Client: Which surface does my 64-residue minibinder cover on the MH2 domain of the Caenorhabditis elegans Smad protein daf-3?

Target: WGTIVYYEKNLQIGEKKCSRGNFHVDGGFICSENRYSLGLEPNPIREPVAFKVRKAIVDGIRFSYKKDGSVWLQNRMKYPVFVTSGYLDEQSGGLKKDKVHKVYGCASIKTFGFNVSKQIIRDALLSKQMATMYLQGKLTPMNYIYEKKTQEELRREATRTTDSLAKYCCVRVSFCKGFGEAYPERPSIHDCPVWIELKINIAYDFMDSICQYITNCFEPLGME

Starting binder: MSEDFTPEDRRLLERLEREFFRIIDRGDDKRAFDSVIEAYETMKNADAFEELFVRVFDYGYERR

Consultant: A largely hydrophobic one: helical stretches around Met130 and Tyr213, and a loop around Leu139. The binder covers it with helices 2 and 3. Residues numbered above 64 here are the target's, the rest the binder's. All structures and binding effects are computed predictions, not laboratory measurements.

Client: What happens to binding when the binder carries Y40I+F49W+R64F?

Consultant: Predicted binding deteriorates, so the starting design remains the current lead. Trp49 reaches further along the target loop and Phe64 adds hydrophobic contact, but the hydrogen bonds from Tyr40 to the Thr140 backbone and Arg64 to Ser209 disappear. The binder also shifts, and no single mutation can be blamed.

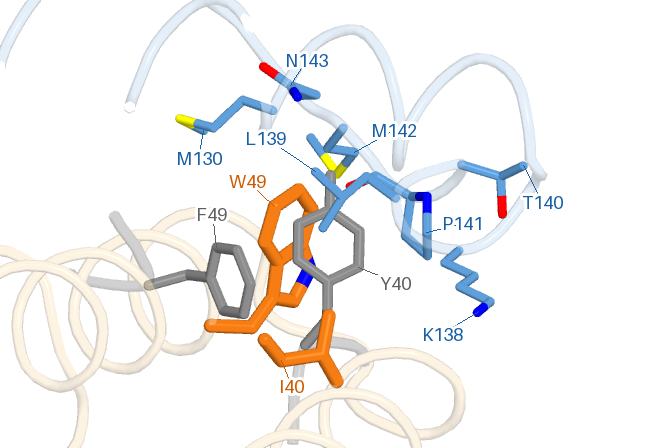
F49W and Y40I near target Met130 and Leu139, with old side chains gray, new ones orange and target residues blue. Only one of the repeated predictions is pictured each time, with dashes for its possible hydrogen bonds; the description keeps to bonds found in a majority of the models.

Client: Suppose K30Y+E41N+R64M were present. Would this be a poorer binder?

Consultant: Probably, the predictions say. Tyr30 gives up lysine's salt bridge to target Glu219, and Met64 loses the Ser209 hydrogen bond. Asn41's new bonds to the loop backbone may not compensate.

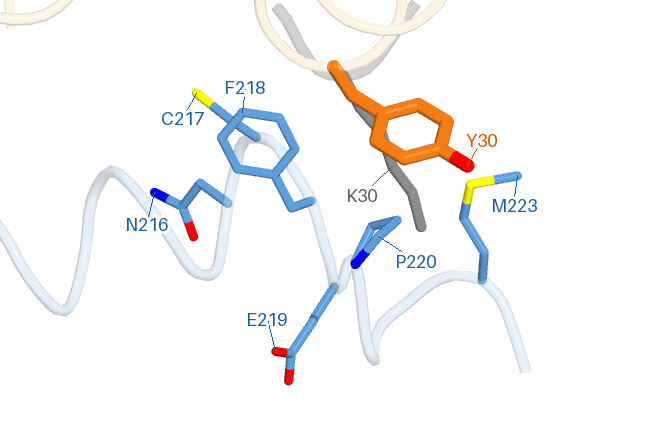
K30Y near target Cys217, Glu219 and Pro220.

Client: Tell me whether T42N+G60A+Y61F leaves binding better or worse than the current lead's.

Consultant: Neither; modelled binding is about equal, and the variant is set aside. Asn42 and Ala60 make little or no contact. Phe61 keeps tyrosine's packing against target Phe206, Ser209, Ile210 and Tyr213, suggesting the hydroxyl's bond to Ser209 is dispensable.

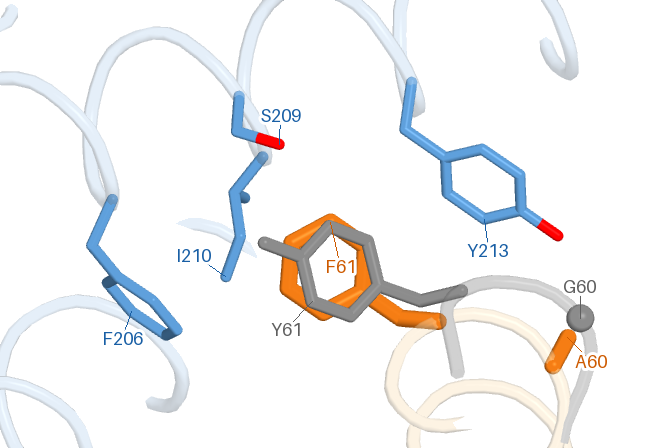
Y61F and G60A near target Phe206, Ser209 and Tyr213.

Client: Could Y40S+E41K+R64Q boost binding?

Consultant: No, predicted binding falls sharply, with no reliable placement of the binder. Serine may be too small to replace Tyr40 against target Leu139, while lysine reverses the charge beside Thr140.

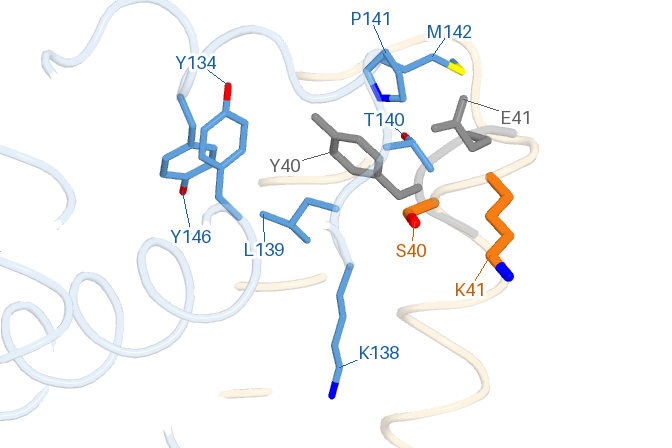
Y40S and E41K near target Lys138, Leu139 and Thr140.

Client: Say whether D29I+E41Q+F53Q raises binding.

Consultant: It doesn't; computed binding drops steeply, and the docking becomes uncertain. Polar glutamine plausibly suits Phe53's greasy site among target Met130, Met133 and Phe218 poorly, and isoleucine cannot reproduce Asp29's hydrogen bond to Tyr213.

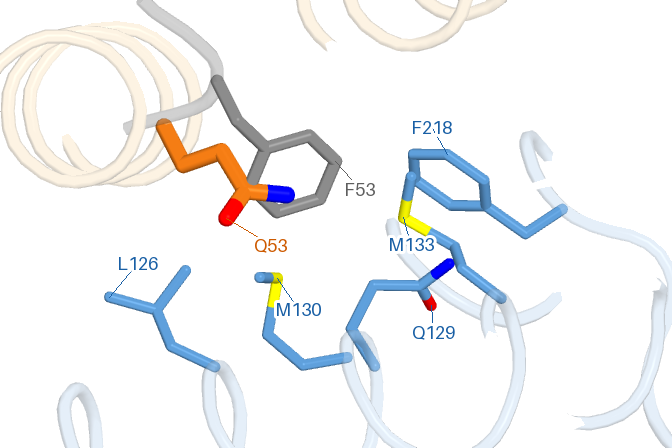
F53Q near target Met130, Met133 and Phe218.

Client: Does R22K+G60A+Y61R strengthen or weaken the complex?

Consultant: It greatly weakens the predicted complex, leaving no trustworthy arrangement. Arg22 has no lasting contact and G60A appears in an earlier neutral variant, so suspicion falls on replacing Tyr61's ring with a charge beside target Phe206 and Ile210.

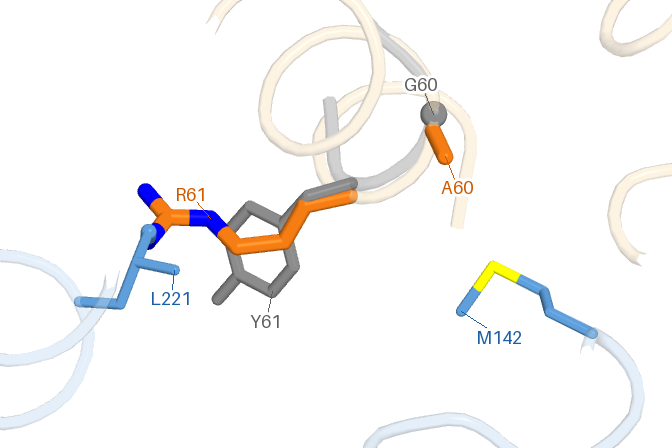
Y61R and G60A, with the old binder overlaid on the new pose and target Met142 and Leu221 drawn.

Client: What happens with Y40N+E41A+Y61F?

Consultant: Predicted binding improves, making this the current lead. The smaller Asn40 still touches target Leu139 and bonds to the Thr140 backbone, Ala41 gives up its Thr140 bond, and Phe61 keeps the aromatic packing. Binder Ile37 moves from Lys138 to Leu139, but the contacts don't clearly explain the gain.

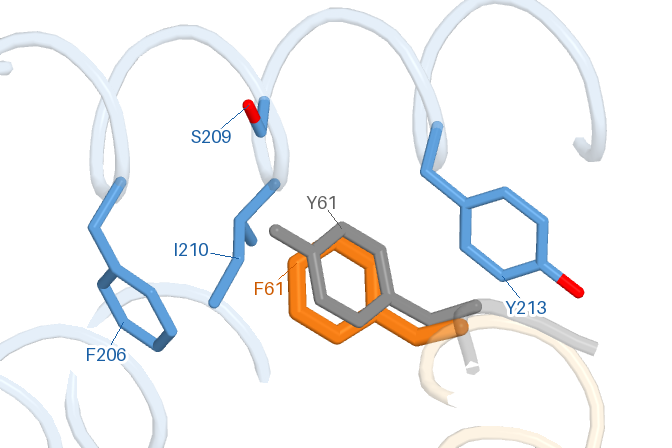
Y61F near target Phe206, Ile210 and Tyr213.

Client: Suppose S2V+A46P+V54T were added. Would binding be poorer?

Consultant: No, slightly better in the prediction, and this becomes the current lead. Val2 makes no stable contact, Thr54 grazes target Leu126, and Pro46 loosens alanine's contacts with Met142 and Tyr144. Proline might steady the start of helix 3, though its effect isn't isolated.

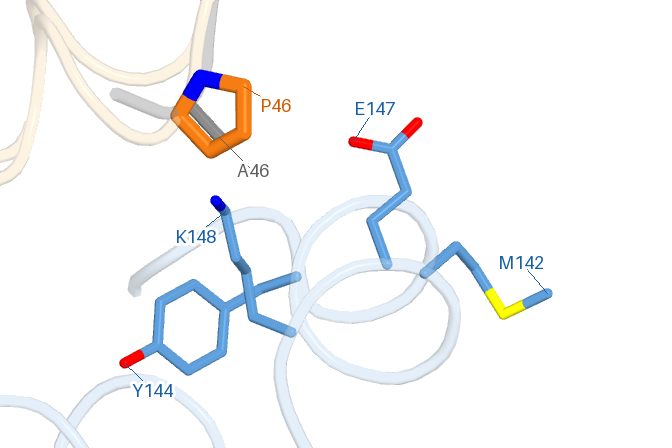
A46P near target Met142, Tyr144 and Glu147.

Client: Tell me whether F49W alone leaves binding better or worse.

Consultant: Better, as modelled, so it joins the current lead. Phe49 touches only target Leu139, whereas the larger indole spans Leu139 and Met130, probably filling the space between loop and helix. Binder Glu50 and Phe53 also gain packing. The earlier setback involving F49W may therefore reflect its companions or the different background.

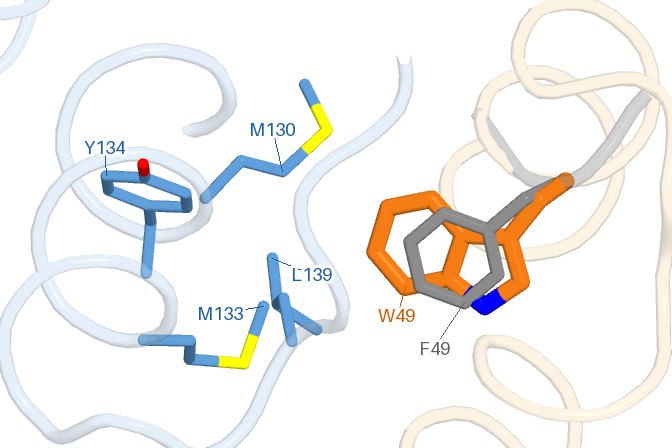
F49W near target Met130, Met133 and Leu139.

Client: Could K30Q boost binding?

Consultant: No, it is expected to stay level, so Lys30 stays. Glutamine keeps the contact with target Cys217 and adds a bond to the Asn216 backbone, which may merely replace one to water.

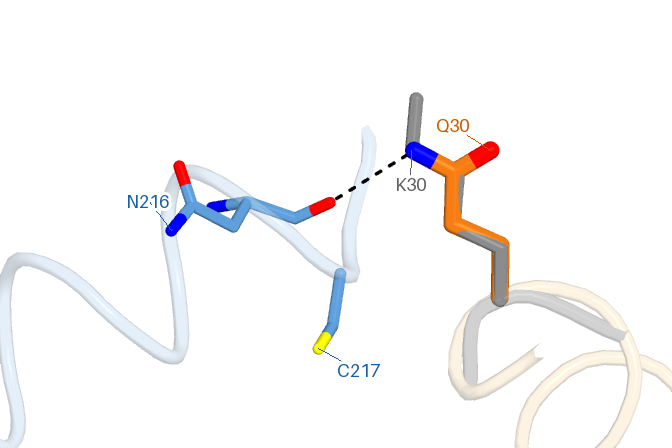
K30Q near target Asn216 and Cys217.

Client: Say whether D34S+G60A+E62D raises binding.

Consultant: It doesn't; it lowers predicted binding. Ser34 stays off the target, Asp62 gains a salt bridge to Arg122, and Ala60 presses against Tyr213 while binder Asp29 loses its packing there. Crowding is possible, but the contacts give no clear explanation.

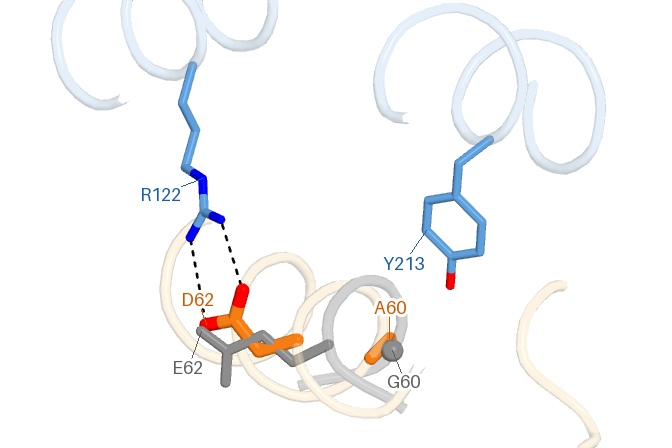
G60A and E62D near target Arg122 and Tyr213.

Client: Does F33I+A41Y+P46V strengthen or weaken the complex?

Consultant: It weakens the modelled complex. Ile33 loses phenylalanine's contact with target Tyr213, and Trp49 leaves Met130. Tyr41 and Val46 add contacts around the loop and Tyr144, evidently without a net benefit. The cause could lie with any of the three.

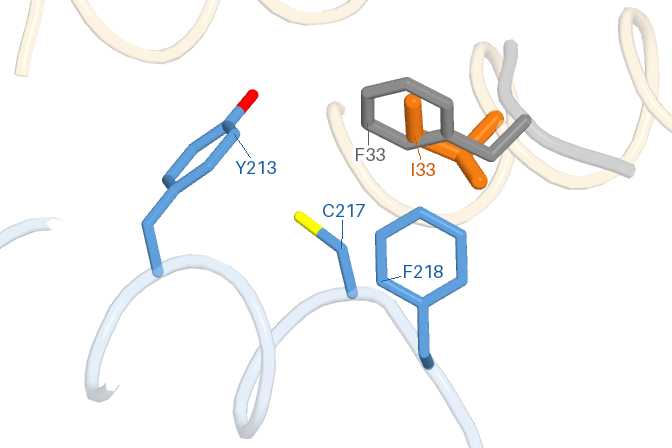
F33I near target Tyr213, Cys217 and Phe218.

Client: What happens when the binder carries I24L+K30S+P46T?

Consultant: Binding is predicted to deteriorate. Leu24 remains peripheral, Ser30 bonds to the target's Asn216 backbone but loses Cys217, and Thr46 trades Ile145 for Tyr144. Shortening residue 30 or losing proline's rigidity could be responsible.

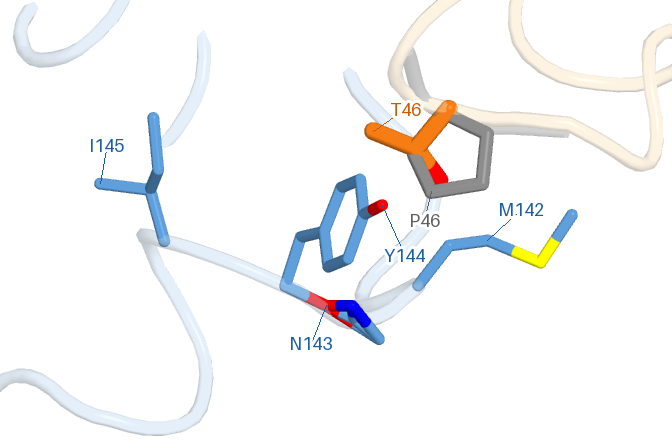
P46T near target Tyr144 and Ile145.

Client: Suppose F33M were present. Would the binder be poorer?

Consultant: No, about as good by prediction, and Phe33 stays. Methionine reaches the same target residues, Tyr213, Cys217 and Phe218, suggesting a flexible hydrophobic chain can stand in for the ring.

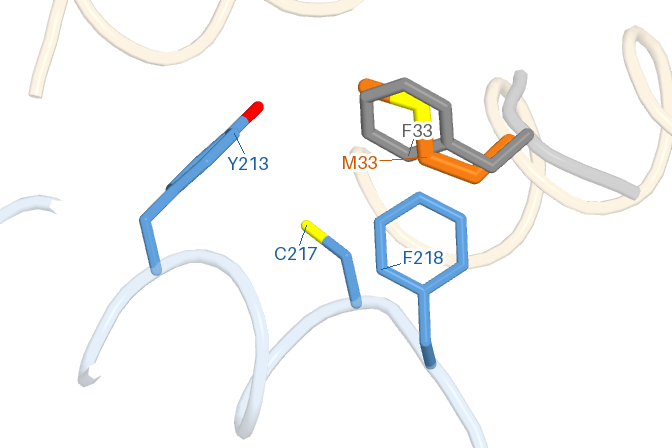
F33M near target Tyr213, Cys217 and Phe218.

Client: Tell me whether F61W leaves binding better or worse than the current lead's.

Consultant: Worse, as computed. Tryptophan keeps phenylalanine's partners and adds a hydrogen bond to target Ser209, so the contacts don't explain the loss. The bulkier ring may fit less comfortably.

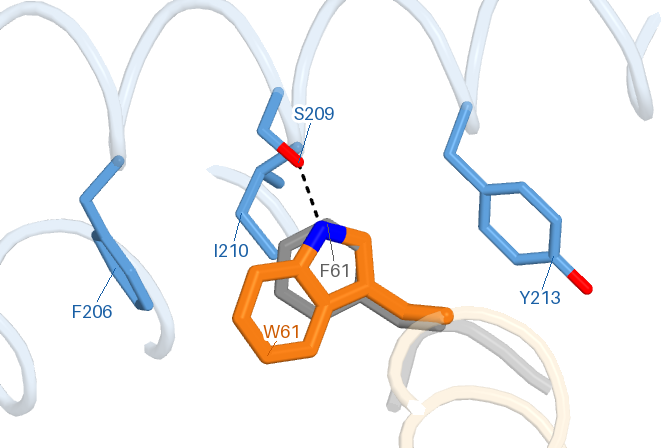
F61W near target Phe206, Ser209 and Ile210.

Client: Could F33L boost binding?

Consultant: No, predicted binding stays level, and the current lead stands. Leucine keeps target Cys217 and Phe218 but loses Tyr213, while binder Ile37 gains Phe218. Contact between residue 33 and Tyr213 thus seems dispensable.

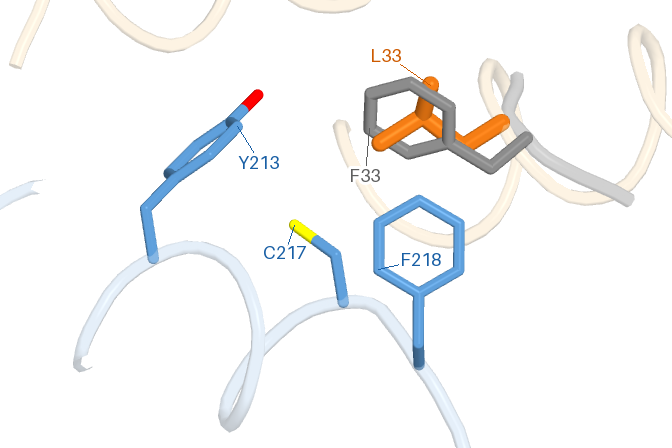
F33L near target Tyr213, Cys217 and Phe218.

Client: Say whether N40V+P46M+F61M raises binding.

Consultant: It doesn't; expected binding falls heavily, and the binder has no dependable position. The variant removes Asn40's polar group beside target Thr140, the proline against Ile145 and the ring against Phe206. Their separate costs are unknown.

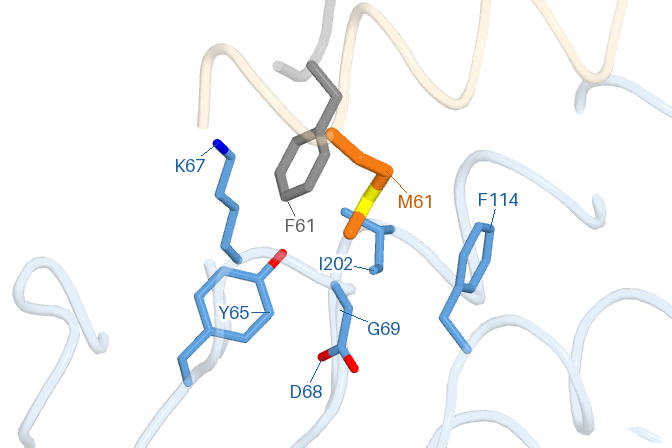
F61M, with the old binder overlaid on the new pose and target Tyr65, Phe114 and Ile202 drawn.

Client: Does F33Y+F53I+F61W strengthen or weaken the complex?

Consultant: It weakens the predicted complex severely. Tyr33 adds a hydrogen bond to target Tyr213, but Ile53 keeps only Leu126, losing Met130, Met133 and Phe218. Trp61 is unfavorable alone, and the lost packing at 53 plausibly deepens the damage.

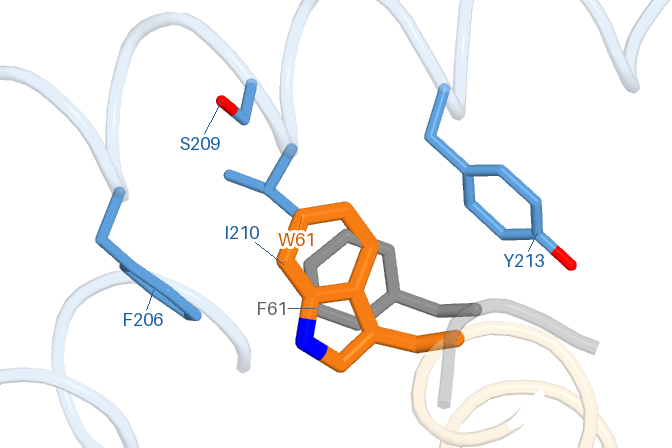
F61W near target Phe206, Ile210 and Tyr213.

Client: Which design comes out best overall?

Consultant: The one carrying S2V+Y40N+E41A+A46P+F49W+V54T+Y61F. It is predicted to bind far better than the start, with a confidently modelled interface.

Its sequence: MVEDFTPEDRRLLERLEREFFRIIDRGDDKRAFDSVIEANATMKNPDAWEELFTRVFDYGFERR

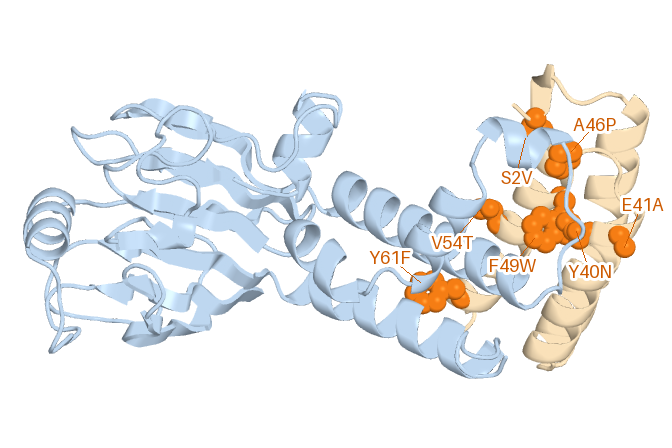
The final complex, with the target pale blue, the binder pale orange and side chains that differ from the start as orange spheres.

Client: What does this target want from a binder?

Consultant: The predictions favor an aromatic face on binder helix 3: Trp49 bridging target Met130 and Leu139, Phe53 against Met130, Met133 and Phe218, Phe57 against Leu126, Ile210 and Ile214, and Phe61 against Phe206 and Tyr213. Phe57 is never varied, so its role rests on contacts alone, as does Asp58's salt bridge to Arg122.

On helix 2, they favor a hydrophobic residue at 33, where phenylalanine, methionine and leucine perform alike. The better designs also keep Asp29 bonded to Tyr213, a side chain at 30 that reaches Cys217, and a residue at 40, such as asparagine, that bonds to the Thr140 backbone.

They disfavor tryptophan at 61. Combined mutations also warn, less directly, against nonaromatic residues at 53 or 61, isoleucine, valine or serine at 40, and replacing Pro46. Extra hydrogen bonds or salt bridges bring no dependable predicted gain, so preserve the hydrophobic fit first.